# Designing a minibinder for an asterid mitochondrial glycoprotein

Our target is a mitochondrial glycoprotein from asterids: MRKEAFEGNILRLLRNETQYELDHSPPSRPIPEFHLFTVDERPGEQWIRLKKKFGETEEIKVDVTMFDVSIPKKKPGGVVTEDDVQLRVTMIVNICKGEGVDVLEFVCSAWPDTIEIRKVYARGQKQITSPPYMGPEFKELDDKLQDSLYDYLEIRGINDDLAAFLHSYMKNKDKTEFIRWMGTVKSFVEKKQ

We start from this minibinder: MSEEEKKLYFMKRLFSPAASFLRRLAEDYGIVDDDFYILDVDKFDSAEDFYDALDDLLDNLEEQGIYSSFLDVMRDDLKEIKKRIAE

Structure prediction before any mutation:
Amino acid sequence: MRKEAFEGNILRLLRNETQYELDHSPPSRPIPEFHLFTVDERPGEQWIRLKKKFGETEEIKVDVTMFDVSIPKKKPGGVVTEDDVQLRVTMIVNICKGEGVDVLEFVCSAWPDTIEIRKVYARGQKQITSPPYMGPEFKELDDKLQDSLYDYLEIRGINDDLAAFLHSYMKNKDKTEFIRWMGTVKSFVEKKQ
Amino acid sequence: MSEEEKKLYFMKRLFSPAASFLRRLAEDYGIVDDDFYILDVDKFDSAEDFYDALDDLLDNLEEQGIYSSFLDVMRDDLKEIKKRIAE
């Protein structure tokens, strides 16, 4: 009796919330490609994978997390507001040659309108006893080398346009996953067995 | 909310999507063990304990031969967050 009334309220609230989202901010269909990258998205997962070829010998894989850290901006002038929070998307870029044996790996932070290289790791075919040399601090590299590595990514399509695309994509995926979650909860509550 | 509870909440929020990706990374190497790289959020009473457990998870992946600059960046982010929280 009280249990059935409680469950009826849950179902009504879920229906109302789902309808509100669909009426006011409906998600778009997932975009399957962007500038030669194909997009592999799995419902329920908090990441996606982009792939493309570059030239005759390179295969590029970009693994992208949903928004992970809302890191506040540093305090310019000493005052921090609630609106100082900035969303980040993490990209793990693997550029493979030699049938996947030679790999150059970048970890990047995609901000709304720019990409920041955090780390560069090069690995080859030879088994490495633990731990391998993981590379120097990126920001301590010679400035021209840093610029060249940014250019290296740029001509492969890993650039500010991709960052903007990924932010838009992940906003939509967050909405889609929320609606899917509501549907899952609703189905569980309705199920009599 | 206590200062320690705020630190713990922030740490968990930071690494939830990354933890999901660590599972994918392990699967790419043919390793599937949910206990190794998905942290039980109810297990920890402090941000320091959570930090240590996540660091141990990263070490565990490396012991199994998984080397990725993503693990390095996660350690760097952990260090920076710990520093900012500690003042």

Every structure and binding effect here is a computed prediction, not a laboratory measurement.

## L14M/D77E

Our first mutant, L14M/D77E, is expected to leave the complex about as strong as before. In helix 1, M14 keeps leucine's contact with target V69 and also reaches I71. In helix 3, E77 makes the same salt bridges as aspartate, to target R88 and R118. Both replacements preserve the chemistry, and we keep the starting design.

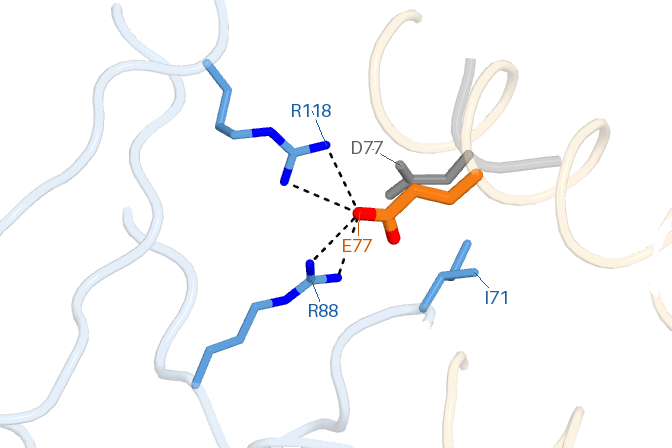
D77E near target I71, R88 and R118, with the old side chain gray, the new one orange and target residues blue. These views use one predicted model apiece and draw its polar contacts as dashes; only those that persist from model to model count as bonds in the text.

## R24Q/D76E

R24Q/D76E is predicted to be highly favorable for binding. R24 holds a positive charge near target R42 and R49. Neutral glutamine probably relieves that repulsion, and it still packs against target W47. The longer E76 gains a salt bridge to target R118, although it remains near the target's acidic E137. Binder F10 also settles against target P72, V80 and V85. We cannot divide the credit, and this becomes the best design so far.

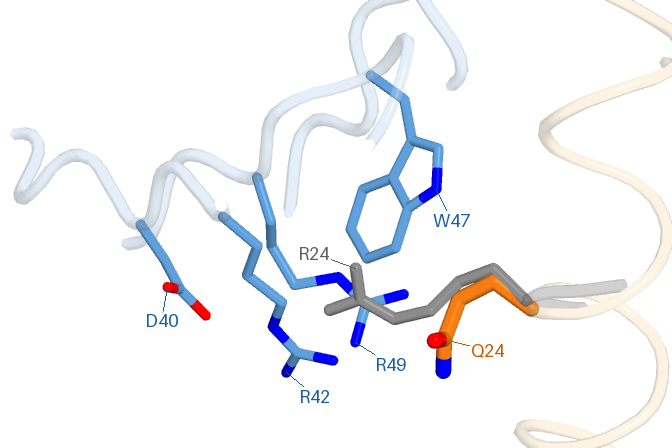
R24Q with target D40, R42, W47 and R49.

## K7L/P17N/F21A

K7L/P17N/F21A greatly weakens predicted binding, and no reliable pose emerges. K7 has no steady contact to lose, but P17 rests on target M66 and D68, and F21 on W47, D63 and I92. Alanine cannot fill a ring's space, which is a plausible cause. We keep none of these.

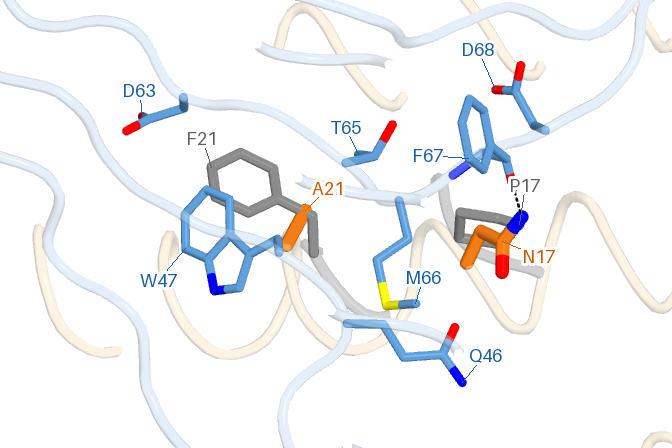
P17N and F21A with target W47, D63, M66 and D68.

## F10L/F21Y/Y29G

Given F10L/F21Y/Y29G, predicted binding stays about level. Y21 retains the ring's packing and adds a hydrogen bond to target D63. However, L10 loses the contacts with target P72, V80 and V85, and G29 gives up a hydrogen bond to target R123. Gains and losses may cancel, so we stay with the best design so far.

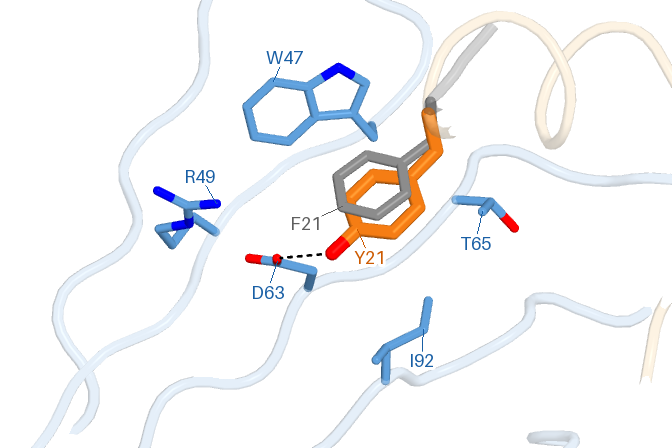
F21Y with target W47, D63 and I92.

## F21A/Q24E

Compared with the best design so far, F21A/Q24E shows a large loss of predicted affinity. Both original residues lean on target W47, and the mutant has no dependable pose. You might expect glutamate to suit the target arginines nearby, but any benefit could be hidden by losing the ring. We set it aside.

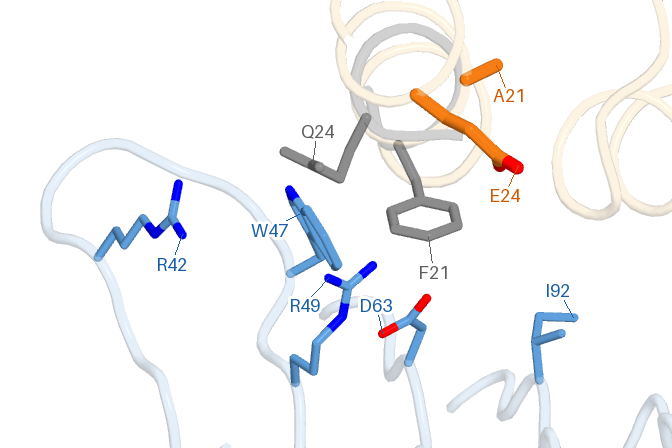
F21A and Q24E with target R42, W47, R49 and I92.

## L14Y/F21K/I81K

L14Y/F21K/I81K is expected to weaken the complex severely, leaving its placement uncertain. Binder L14 and I81 both pack on target I71, while F21 covers W47 and I92. Lysines bring charge to these hydrophobic contacts, and tyrosine adds bulk at 14. Any of those could matter, and we drop the mutant.

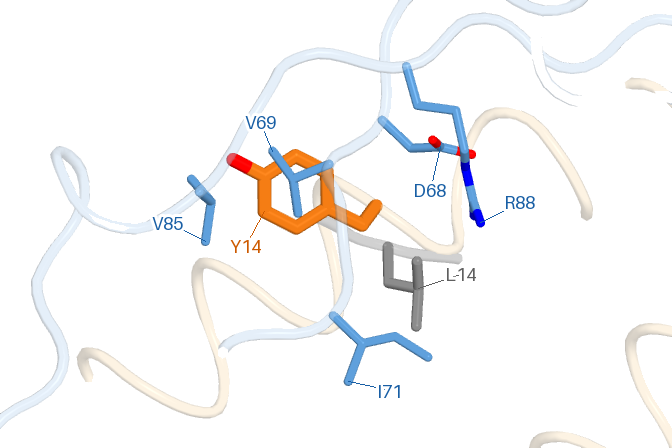
L14Y overlaid on the earlier design's pose, with target V69 and I71.

## L14K/F70H/E76Q

L14K/F70H/E76Q is computed to be very unfavorable for binding, with no trustworthy pose. Lysine replaces a hydrophobic contact with target I71, histidine makes the ring against target T90 and I92 more polar, and glutamine cannot keep the salt bridge to target R118. We cannot single out a cause, and we keep none.

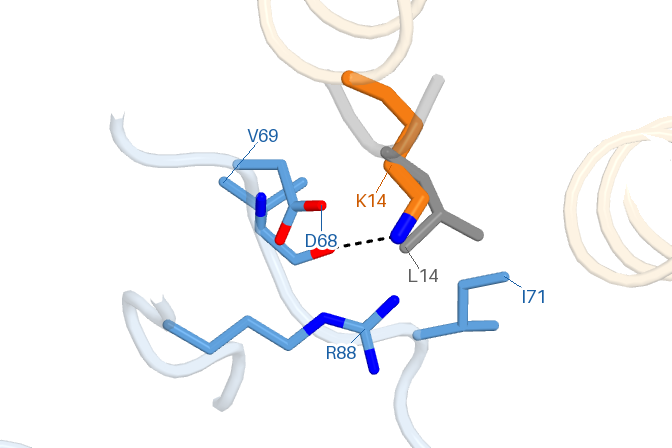
L14K with target D68, V69, I71 and R88.

## D28E/Y67L/E87W

D28E/Y67L/E87W sharply weakens modelled binding and cannot be placed reliably. D28 pairs with target R49 and K61, and glutamate at least preserves its charge. E87 only grazes target K74. The likelier problem is in the binder's loop, where leucine removes the ring lying on target P131, P132 and M134. Aromatic rings often pack well against prolines. We leave this mutant behind.

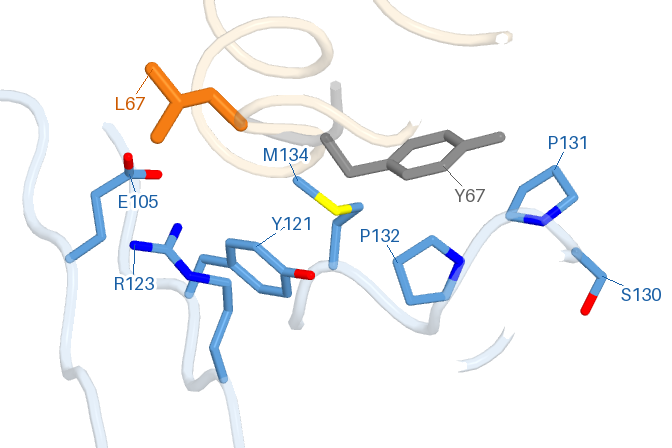
Y67L overlaid on the earlier design's pose, with target P131, P132 and M134.

## P17A/F21A/E87R

Given P17A/F21A/E87R, predicted binding drops steeply, again without a convincing pose. Alanines shrink the side chains facing target M66 and D68, and W47 and I92, while arginine brings positive charge near target K74. F21A has now accompanied large losses with different partners, which points toward the ring without isolating it. We discard the mutant.

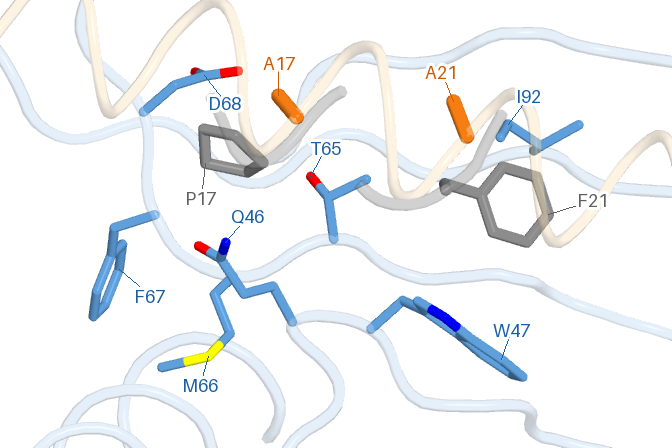
P17A and F21A overlaid on the earlier design's pose, with target W47, M66, D68 and I92.

## L14N/F21Y/M74I

Compared with the best design so far, L14N/F21Y/M74I shows a gain in predicted affinity. N14 trades packing on target I71 for contact with V69, including a hydrogen bond to its backbone. Y21 again bonds to target D63, while position 74 makes no steady contact either way.

Elsewhere, binder S20 gains hydrogen bonds to target E45 and Q46, and binder R23 pairs with E45, although F10 loses some packing. The new polar contacts may explain the gain, and we carry all three replacements forward.

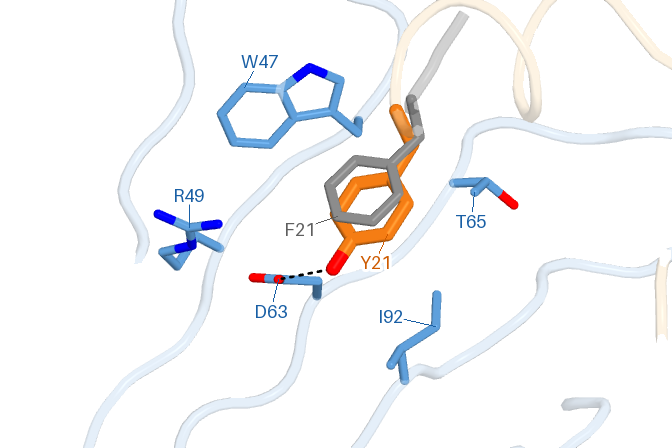
F21Y with target W47, R49, D63 and I92.

## D77M/K82L

D77M/K82L is expected to strengthen the complex. That may surprise you, because methionine gives up salt bridges to target R88 and R118 and simply packs against R88. Arginine does have a hydrocarbon stretch that can suit such a neighbor. Position 82 stays out of steady contact, but binder Y9 gains a hydrogen bond to target E82, and F10 regains V80. The cause may be partly indirect. This is now the best design so far.

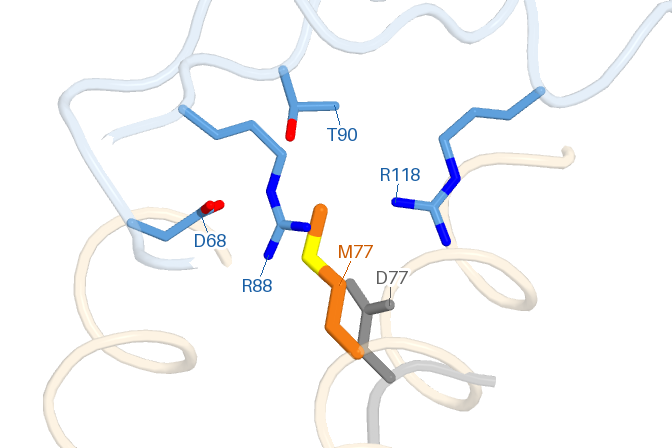
D77M with target R88, T90 and R118.

## N14L/S68D/E80D

N14L/S68D/E80D is predicted to be strongly unfavorable for binding, and its pose is unresolved. Leucine cannot make asparagine's side-chain bond to the target V69 backbone, though earlier designs tolerate it. S68 hydrogen-bonds to target E105, where aspartate would probably be repelled. Shortening E80 may also put the target I71 backbone out of reach. We keep none of these.

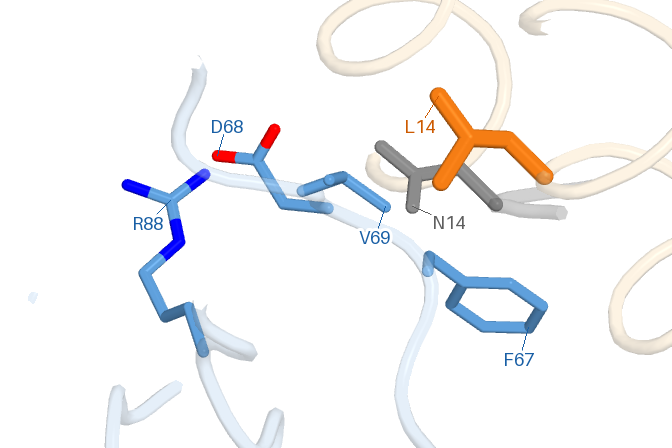
N14L with target D68, V69 and R88.

## F10W/Y29L/M77E

F10W/Y29L/M77E greatly weakens computed binding. W10 keeps phenylalanine's contacts and adds target T81 and E82, and L29 loses only a faint touch on target R123. E77 restores salt bridges to target R88 and R118, while binder E76 loses its own to R118, and N14 and Y67 shed some packing. These contacts do not readily explain so large a loss. We stay where we are.

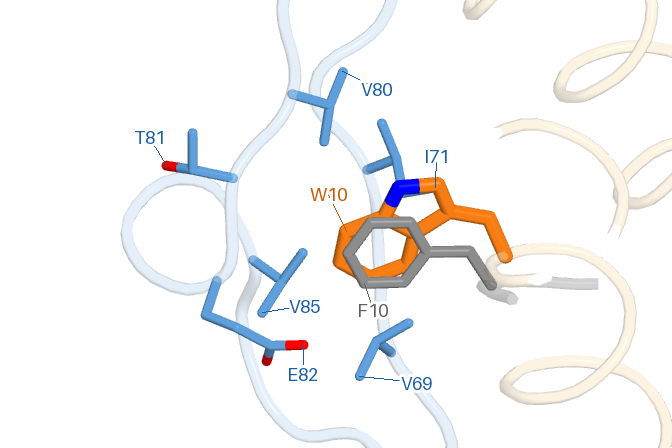
F10W with target V69, I71, V80, T81, E82 and V85.

## Y67F/E80D/E87K

Given Y67F/E80D/E87K, predicted binding falls a long way. F67 stays on target P131 and P132, but loses Y121, M134 and the hydrogen bond to S130. D80 no longer reaches the target I71 backbone, and K87 leaves target K74, perhaps through charge repulsion. These modest chemical changes may add up, and we drop them.

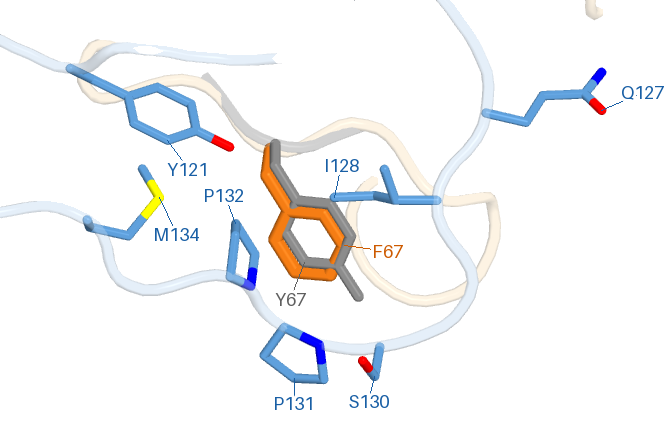
Y67F with target Y121, S130, P131, P132 and M134.

## S68V/E80Q

Against the best design so far, S68V/E80Q shows a large loss of predicted affinity and no reliable pose. Valine lacks the hydroxyl that bonds to target E105. Glutamine could still bond to the target I71 backbone, so I suspect the serine more, but neither replacement is tested alone. We keep neither.

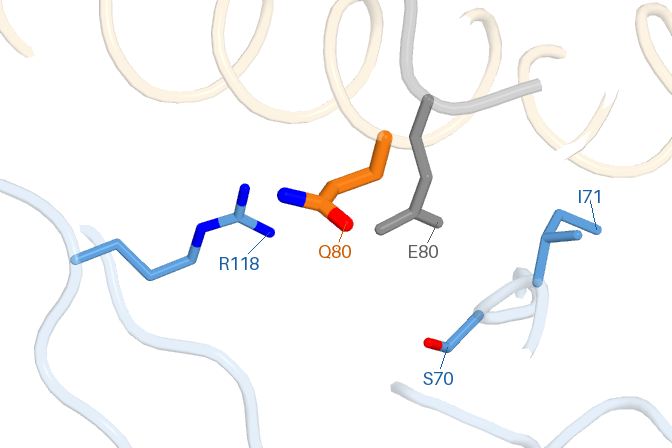
E80Q overlaid on the earlier design's pose, with target S70, I71 and R118.

## S20E/Y21S

S20E/Y21S is expected to weaken the complex greatly, with no dependable placement. S20 hydrogen-bonds to target E45 and Q46, so glutamate would put like charges together. Serine at 21 removes the ring against target W47, D63 and I92. Both probably hurt, and we set the mutant aside.

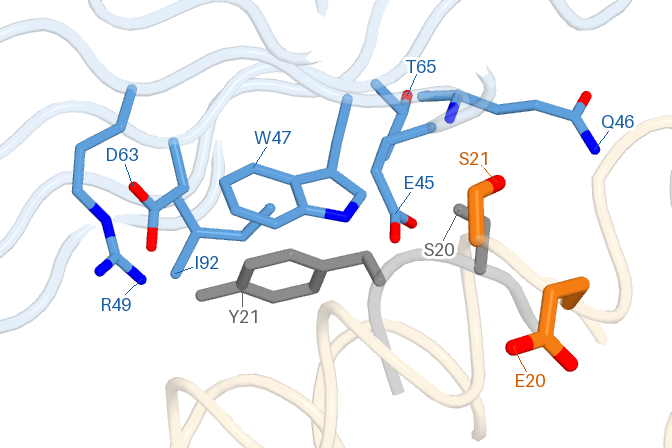
S20E and Y21S with target E45, Q46, W47, D63 and I92.

## What this target wants from a binder

The best design overall carries L14N/F21Y/R24Q/M74I/D76E/D77M/K82L. It is predicted to bind far better than the start, with a confidently modelled interface.

Here is its sequence: MSEEEKKLYFMKRNFSPAASYLRQLAEDYGIVDDDFYILDVDKFDSAEDFYDALDDLLDNLEEQGIYSSFLDVIREMLKEILKRIAE

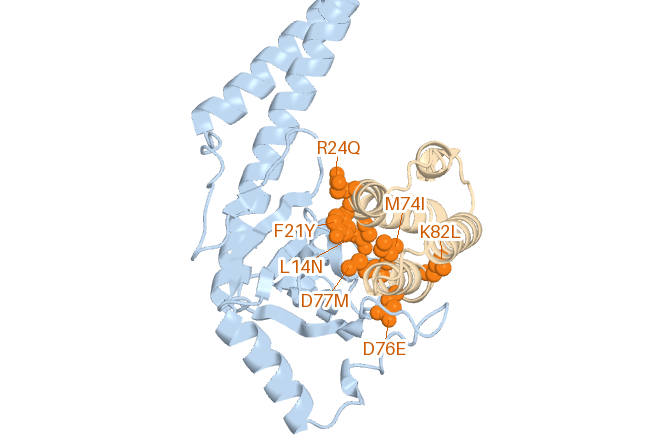
The final complex, with the target pale blue, the binder pale orange and side chains that differ from the start as orange spheres.

In helix 1, the predictions favor an aromatic ring at 21 against target W47 and I92, with tyrosine also bonding to D63. They favor phenylalanine at 10 on the target's V69, I71, V80 and V85 patch, asparagine at 14 for the V69 backbone, serine at 20 beside E45, and neutral glutamine at 24 near the target arginines.

In the loop and helix 3, they favor Y67 on the target prolines, S68 beside target E105, and F70 against target T90 and I92. Glutamates at 76 and 80 reach target R118 and the I71 backbone, while M77 and I81 pack on target R88 and I71.

The predictions argue against removing the rings at 21 and 67, adding charge to hydrophobic contacts, or placing acids beside target E45 and E105. Because replacements always come in groups here, each preference is an inference, best supported for the ring at 21.